User: The target is a glycosyl transferase family 28 C-terminal domain-containing protein from Sphaeropleales: MVQTRGQRSVFVTVGTTKFEALIKAVDTPEFAAALAAKGYSQLIIQKGAGEYVPCKLLPAGATSAEHASGLKVQYFDFSPSLSEYISSAALIISHAGSGSIFETLHAGKPLIVVPNPLLMDNHQAELGNHLAAMQAVVCAAPDELLSAVTSLDTSQLKPFPAKNACGIIEKVDDFMGRHRATS

The starting design is a 68-residue minibinder: SEEIEDAKKLAEELKADIEELKKEGYSEDLIAALQEYVSLLEEMVKNGRSEELLEAMSEVELRIMLAQ

This is the structural model for those sequences.
Amino acid sequence: MVQTRGQRSVFVTVGTTKFEALIKAVDTPEFAAALAAKGYSQLIIQKGAGEYVPCKLLPAGATSAEHASGLKVQYFDFSPSLSEYISSAALIISHAGSGSIFETLHAGKPLIVVPNPLLMDNHQAELGNHLAAMQAVVCAAPDELLSAVTSLDTSQLKPFPAKNACGIIEKVDDFMGRHRATS
Amino acid sequence: SEEIEDAKKLAEELKADIEELKKEGYSEDLIAALQEYVSLLEEMVKNGRSEELLEAMSEVELRIMLAQ
């Protein structure tokens, strides 16, 4: 049941969006060292539609490598399903998309939500702050992410969800999963 | 289309679930979120999908979870 290798992954996702500030924030030796110090062994990055490629943690042309910190680093642009990445992760760092937040919390995973400061819709920051006030997530801007990980104590996050009346979450999530990604 | 038929079916199922949850005394926040989701499904049936509609549905889905 407990595995010592590959069980301590951090999954970073921007979904299908362009959020290069988040990718740049995680693509530093300092961030990799912080994760390694916390006992994480893998960093998996979904970089979405952005053009920036992790170049500080990975050699030119590589999509995966073992970094000097001991962290195994990899990235990809898109996947038809994120569920395996989420279910395998010990920590999720996600843009503030409601779908990503829902899927991560539904899987019972620790979550850092990173609002995109370049979006005109401040709805993301309000959602992130609301969830943080409920102790459901940590909310951090891209330039706060290193300190957020350094101070992270996942045991302080409230388990979520606690209930699922009449299986309603499953019905709604099944519909959303079948139709959200059709284009 | 399959999406429209699925939306119609789910809307009817959720309407029945809402009535049952009201009888069992579930929170007004949960009921309101479900009613809003039904309204969004009905809008999809009437006007088709859009990115704005799907985003609104995703936000209400999260509200349903949080209201539990």
């Amino acid at each position: 049941m407990v595995q010592t290798r590959g069980q301590r992954s951090v999954f970073v996702t921007v979904g299908t969006t362009k959020f290069e500030a988040l990718i740049k924030a995680v693509d530093t030796p300092e961030f990799a060292a912080a994760l390694a110090a916390k006992g994480y062994s893998q960093l998996i990055i979904q970089k979405g539609a952005g053009e920036y490629v992790p170049c500080k943690l990975l050699p030119a042309g590589a999509t995966s490598a073992e970094h000097a910190s001991g962290l195994k680093v990899q990235y990809f642009d898109f996947s038809p399903s994120l569920s395996e990445y989420i279910s395998s992760a010990a920590l999720i760092i996600s843009h503030a998309g409601s779908g990503s937040i829902f899927e991560t919390l539904h899987a019972g995973k620790p979550l850092i939500v990173v609002p995109n400061p370049l979006l005109m819709d401040n709805h993301q920051a309000e959602l992130g702050n609301h969830l943080a006030a409920m102790q459901a997530v940590v909310c951090a801007a891209p330039d706060e992410l290193l300190s957020a990980v350094t101070s992270l104590d996942t045991s302080q996050l409230k388990p979520f969800p606690a209930k699922n009346a009449c299986g309603i979450i499953e019905k709604v999530d099944d519909f959303m999963g079948r139709h959200r990604a059709t284009s | 289309s399959e999406e429209i038929e699925d939306a119609k079916k789910l809307a009817e199922e959720l309407k029945a679930d809402i009535e049952e949850l009201k009888k069992e005394g579930y929170s007004e926040d949960l009921i309101a979120a479900l009613q809003e989701y039904v309204s969004l499904l009905e809008e999809m049936v009437k006007n088709g999908r859009s990115e704005e509609l799907l985003e609104a549905m995703s936000e209400v889905e999260l509200r349903i979870m949080l209201a539990q």

Where do they meet?

Advisor: The binder's three helices cover a largely helical site. Helices 1 and 2 lie against target Ile168 and Phe175, while helix 3 reaches Phe102, Leu127 and Phe160. All structures and binding changes here are computed, not measured.

User: Binder Leu21 touches target Cys166 and Ile168, Glu59 hydrogen-bonds to His123, and Glu61 rests on Phe102, Val172 and Met176, near Asp173. With p.Leu21Ala/p.Glu59Thr/p.Glu61Ser, is binding tightened or loosened?

Advisor: Loosened, by the look of the prediction, and no reliable pose emerges. All three side chains shrink, which may cost packing. The starting design stays.

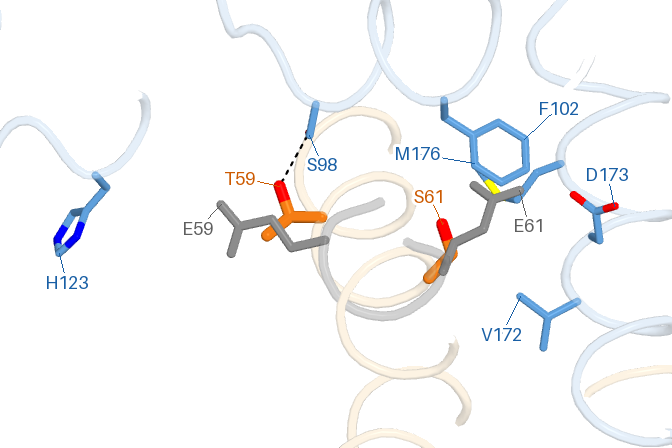
Binder p.Glu61Ser and p.Glu59Thr near target Phe102, His123 and Asp173, with old side chains gray, new ones orange and target residues blue. Throughout, dashed lines are the polar contacts of just the one model drawn; only those that persist from model to model count as bonds in the text.

User: Binder Glu3 touches target His179, Leu10 touches Phe175, and Glu61 sits near Asp173. Is p.Glu3Arg/p.Leu10Ser/p.Glu61Gln worth pursuing?

Advisor: Yes, it is predicted to bind far better and becomes the best design so far. Arg3 adds a hydrogen bond to target Thr182, Ser10 still meets Phe175, and Gln61 hydrogen-bonds to Asp173 and Arg180. Replacing a repelling charge with a neutral amide plausibly helps, though the three substitutions share the credit.

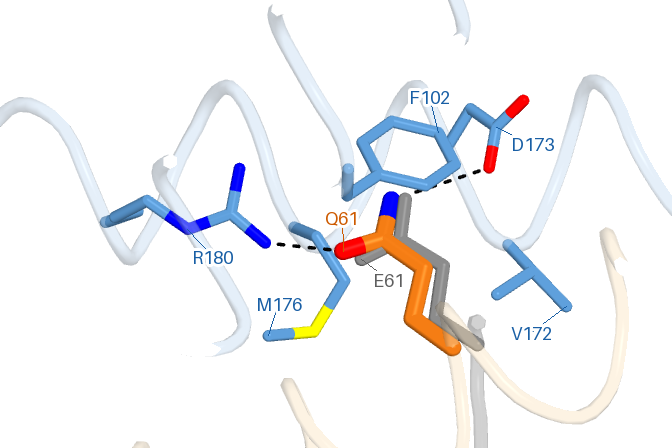
Binder p.Glu61Gln beside target Phe102, Asp173 and Arg180.

User: Binder Asp6 forms a salt bridge with target Arg178, Asp17 forms one with Lys171, and Leu66 contacts Leu131, Met134 and Phe160. Explain what p.Asp6Ser/p.Asp17Glu/p.Leu66His does.

Advisor: It severely impairs predicted binding and is dropped. The model cannot place it with confidence. Serine gives up a charge pair and histidine brings polarity to a greasy patch, so either could contribute.

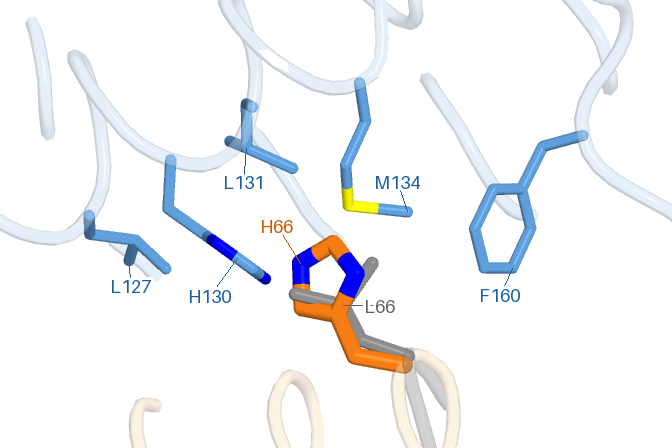
Binder p.Leu66His, overlaid on the earlier pose, near target Leu131, Met134 and Phe160.

User: The binder's terminal Gln68 lies against target Ile169. Is binding diminished with p.Gln68Leu?

Advisor: Yes, in the model, so Gln68 stays. Leucine reaches target Phe102, Phe160 and Ala162 as well as Ile169, but the pose shifts and binder Gln61 loses Phe102. A hydrophobic end may draw the binder into a poorer overall fit.

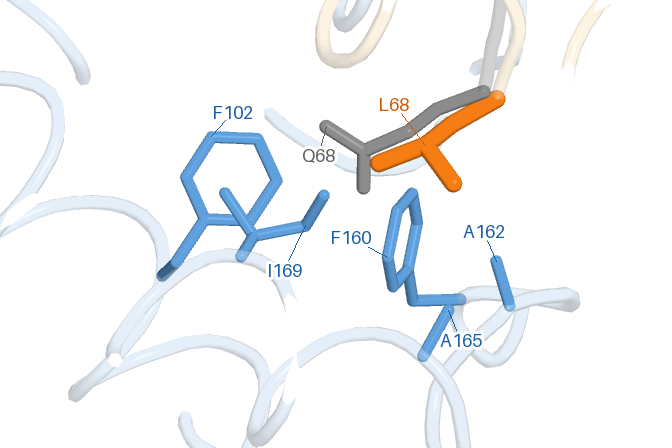
Binder p.Gln68Leu near target Phe102, Phe160 and Ile169, with the old binder overlaid on the new pose.

User: Binder Leu14 touches target Ile168 and Val172, Asp17 pairs with Lys171, and Arg49 hydrogen-bonds to the His179 backbone. If p.Leu14Arg/p.Asp17Asn/p.Arg49Gln were the only difference from the best design so far, would binding remain the same?

Advisor: No, it is expected to decrease, and the candidate is set aside. The binder docks differently: Arg14 pairs with target Asp173, Asn17 meets Arg180, and Gln49 moves to Asn164 and Ala165. The original pose probably accommodates arginine poorly against Ile168 and Val172.

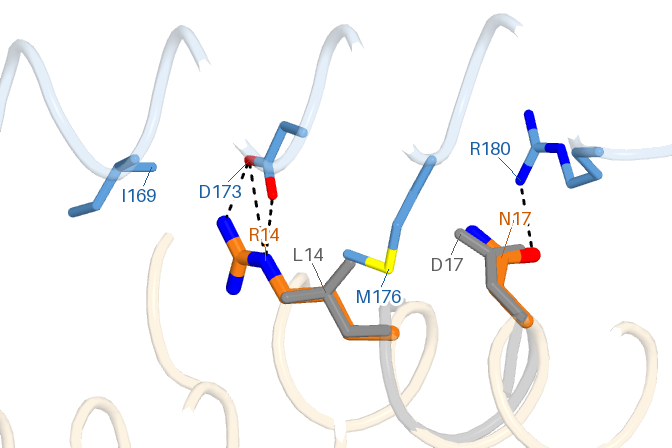
Binder p.Leu14Arg and p.Asp17Asn near target Asp173, Met176 and Arg180, with the old binder overlaid on the new pose.

User: Binder Leu41 touches target Phe175, Arg49 holds the His179 backbone, and Met65 nestles among Phe102, Leu105, His106 and Phe160. Label p.Leu41Met/p.Arg49Lys/p.Met65Arg as gain, loss or neutral.

Advisor: A large predicted loss, with no dependable pose, so none is kept. Burying a charge in Met65's mostly nonpolar pocket is a likely cause, though it is not tested alone.

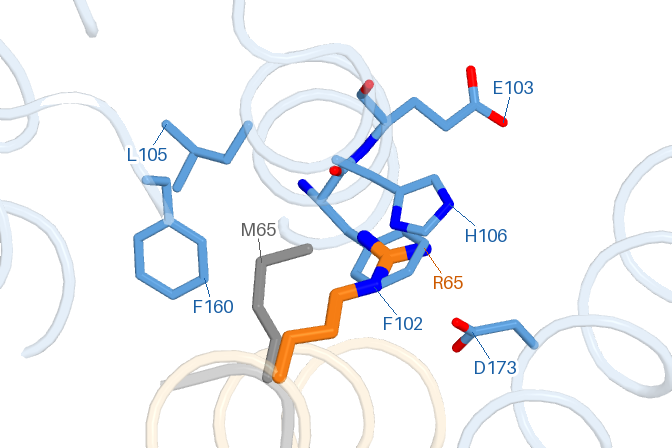
Binder p.Met65Arg, overlaid on the earlier pose, among target Phe102, Leu105, His106 and Phe160.

User: Binder Glu59 touches target Ser98, Gln61 bonds to Asp173 and Arg180, and Leu62 contacts Ser98, Ile101, Phe102 and Leu127. Does p.Glu59Ser/p.Gln61Glu/p.Leu62Ile tighten or loosen binding?

Advisor: It appears to loosen predicted binding greatly and is discarded. The placement is uncertain, but glutamate would restore the repulsion with target Asp173, and isoleucine's branching may not suit Leu62's niche.

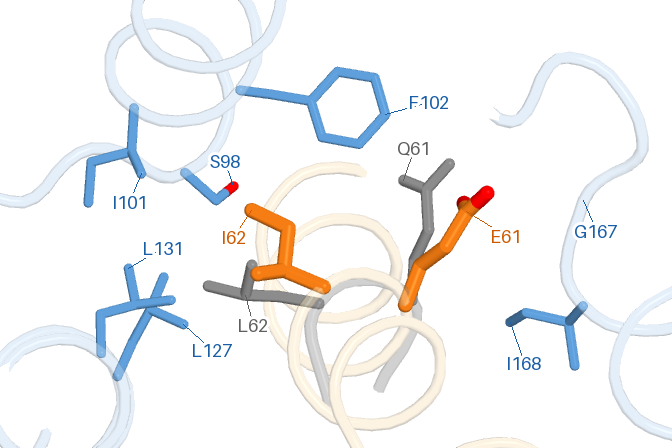
Binder p.Leu62Ile and p.Gln61Glu with target Ile101, Phe102 and Leu127.

User: Binder Arg3 contacts target His179 and Thr182, Glu13 grazes Lys171, and Gln61 bonds to Asp173 and Arg180. Is p.Arg3Ile/p.Glu13Gln/p.Gln61Met worth pursuing?

Advisor: No, it is predicted to bind far worse, without a trustworthy pose. Methionine is roughly glutamine's size but cannot replace its hydrogen bonds, and isoleucine cannot replace Arg3's. Both losses may matter.

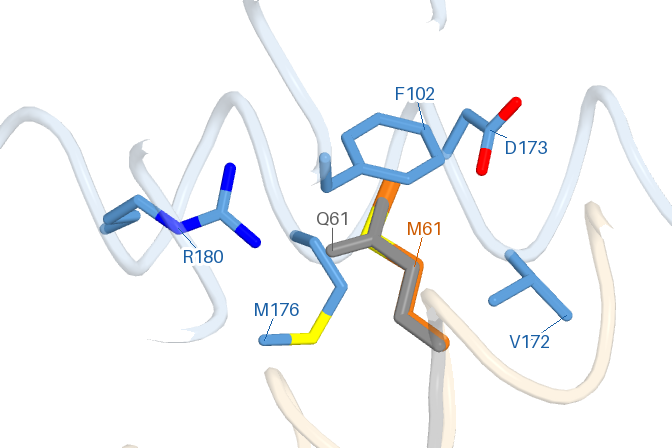
Binder p.Gln61Met, overlaid on the earlier pose, near target Phe102, Asp173 and Arg180.

User: Binder Asp6 engages target Phe175, Arg178 and His179, Leu34 touches Ile168, and Gln61 still bonds to Asp173 and Arg180. What does p.Asp6Thr/p.Leu34Ile/p.Gln61Asp do?

Advisor: It sharply impairs computed binding, leaves the pose unresolved and is not kept. Threonine cannot form the salt bridge to target Arg178, and aspartate again puts an acid near Asp173, which may explain the drop.

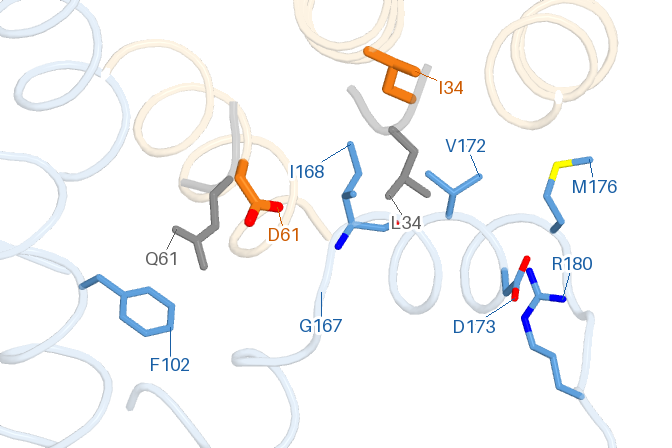
Binder p.Gln61Asp and p.Leu34Ile with target Ile168, Asp173 and Arg180.

User: Binder Asp6 and Asp17 pair with target Arg178 and Lys171, while Ser58 only brushes Ser98, Gly99, Met176 and Arg180. Is binding diminished with p.Asp6Glu/p.Asp17Lys/p.Ser58Gln?

Advisor: Yes, predicted binding is diminished, so the best design so far stands. Glu6 keeps its bonds to target Arg178 and His179 but leaves Phe175, and Gln58 leans on Arg180. Lys17 still touches Ileu168's side chain but loses the salt bridge, plausibly repelling Lys171 instead.

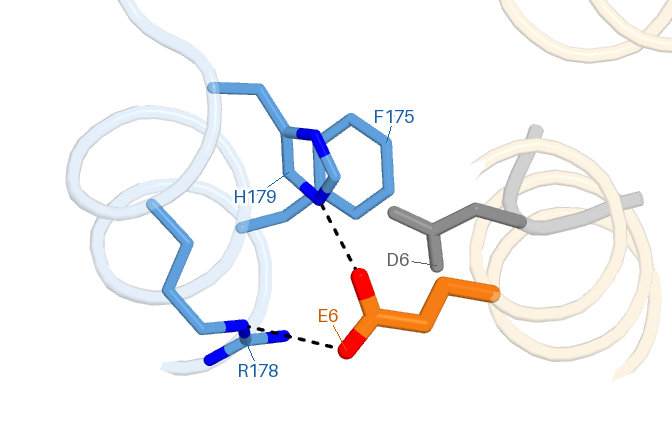
Binder p.Asp6Glu beside target Phe175, Arg178 and His179.

User: Binder Tyr37 rests on target Val172 and Met176, and Leu54 just skims Met176 and His179. With only p.Tyr37Phe/p.Leu54Ile changed, would binding remain the same?

Advisor: No, it is expected to increase, and both substitutions carry forward. Phe37 adds target Phe175 to its contacts, and Ile54 settles against His179 and Arg180. Shedding the hydroxyl may suit this nonpolar surface, but either substitution could be responsible.

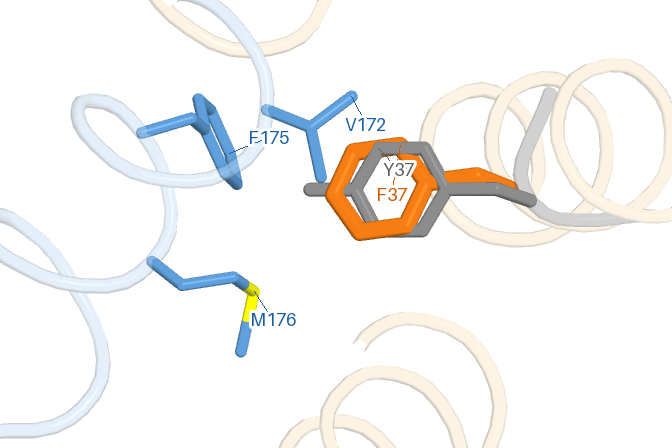
Binder p.Tyr37Phe against target Val172, Phe175 and Met176.

User: Binder Arg3 now touches only target His179, while Lys15 and Ala56 make no lasting target contact. Is p.Arg3Lys/p.Lys15Arg/p.Ala56Lys a gain, a loss or neutral?

Advisor: A predicted gain, making it the best design so far. Lys3 still touches target His179, and Arg15 and Lys56 stay clear of the interface, so the contacts do not explain it.

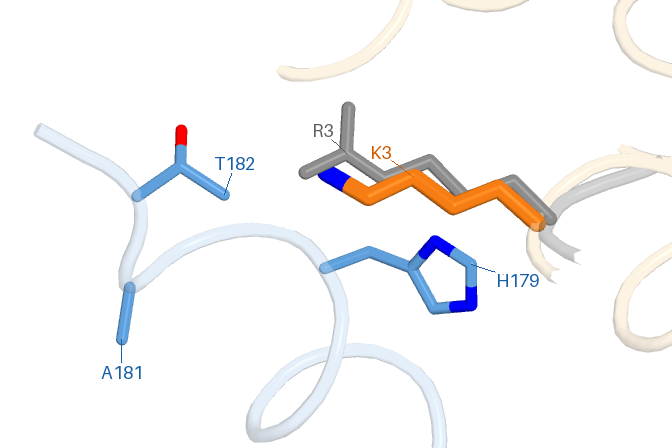
Binder p.Arg3Lys near target His179, Ala181 and Thr182.

User: Binder Leu66 sits against target Leu131, Met134 and Phe160. With p.Leu66Ile, is binding tightened or loosened?

Advisor: Tightened, going by the model, and the substitution is kept. Isoleucine retains those partners and adds target His130. As this is the only change, the gain belongs to position 66, where isoleucine seems to fit the patch better while staying nonpolar.

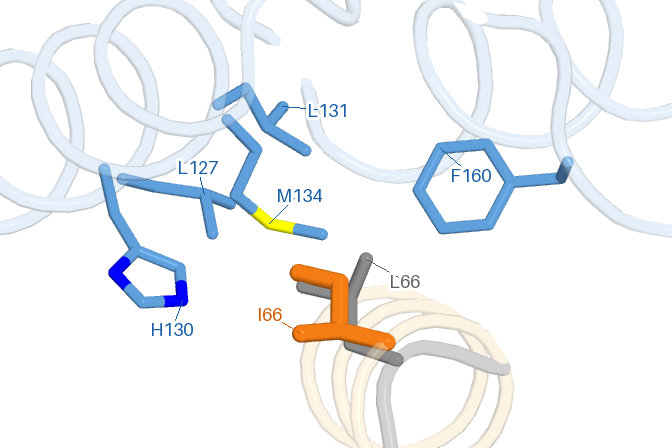
Binder p.Leu66Ile among target His130, Leu131, Met134 and Phe160.

User: Binder Ile54 contacts target His179 and Arg180, and Glu59 hydrogen-bonds to His123. Is p.Ile54Ser/p.Glu59Thr worth pursuing?

Advisor: Not for binding, which is predicted to be about the same, so it is not adopted. Ser54 loses steady contact, Thr59 bonds to target Ser98 instead, and binder Arg49 releases the His179 backbone. These contacts may be dispensable, or the changes may offset each other.

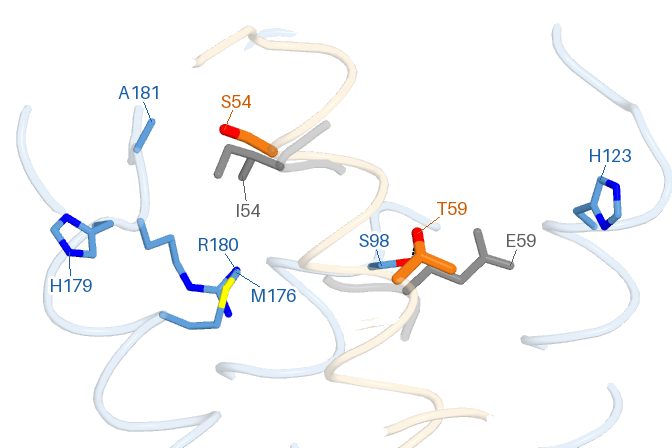
Binder p.Glu59Thr and p.Ile54Ser with target Ser98, His123, His179 and Arg180.

User: Binder Ser10 touches target Phe175, and Leu30 touches Ile169. Explain what p.Ser10Leu/p.Leu30Phe does.

Advisor: It impairs modelled binding and is left behind. Leu10 adds target Lys171 and Phe30 keeps Ile169, but binder Phe37 loses Phe175 and Tyr26 loses Cys166. The bulkier side chains may crowd out their neighbours' packing.

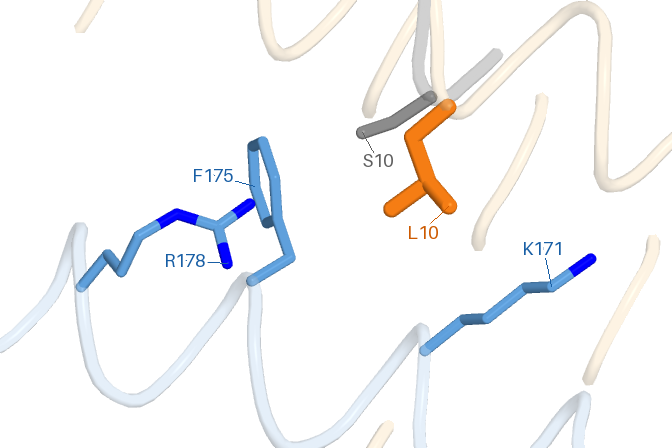
Binder p.Ser10Leu near target Lys171, Phe175 and Arg178.

User: Which design is best overall?

Advisor: The one carrying p.Glu3Lys/p.Leu10Ser/p.Lys15Arg/p.Tyr37Phe/p.Leu54Ile/p.Ala56Lys/p.Glu61Gln/p.Leu66Ile. It has a confidently modelled interface and is predicted to bind far better than the start: SEKIEDAKKSAEELRADIEELKKEGYSEDLIAALQEFVSLLEEMVKNGRSEELIEKMSEVQLRIMIAQ

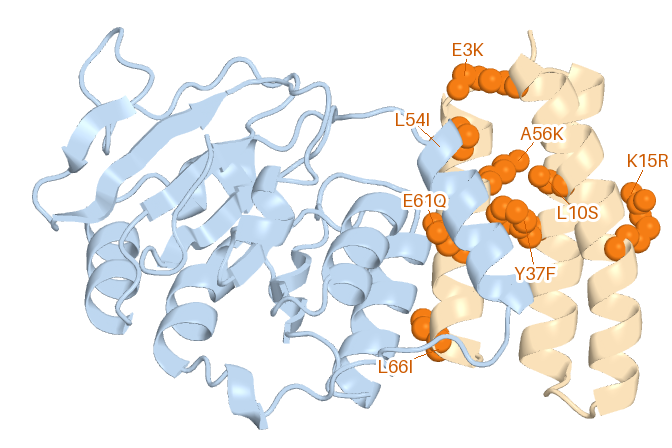
The final complex, with the target pale blue, the binder pale orange and side chains that differ from the start as orange spheres.

User: What does this target want from a binder?

Advisor: The predictions favor hydrophobic packing on two patches. Binder Leu14, Leu21, Leu34, Phe37, Leu41 and Met57 cover the stretch around target Ile168, Val172, Phe175 and Met176. Binder Leu62, Met65 and Ile66 fill the surface around target Phe102, Leu127, Leu131 and Phe160.

They also favor matched polar partners: binder Gln61 for target Asp173 and Arg180, Asp6 for Arg178 and His179, and Asp17 for Lys171. Binder position 10 seems best kept small and position 68 polar, while 54 and 59 look more forgiving.

They disfavor an acid at binder position 61, arginine at 14 or 65, histidine at 66 and extra bulk at 10 and 30. Most of these lessons are inferred from combined substitutions; only isoleucine over leucine at 66 and glutamine over leucine at 68 rest on single changes.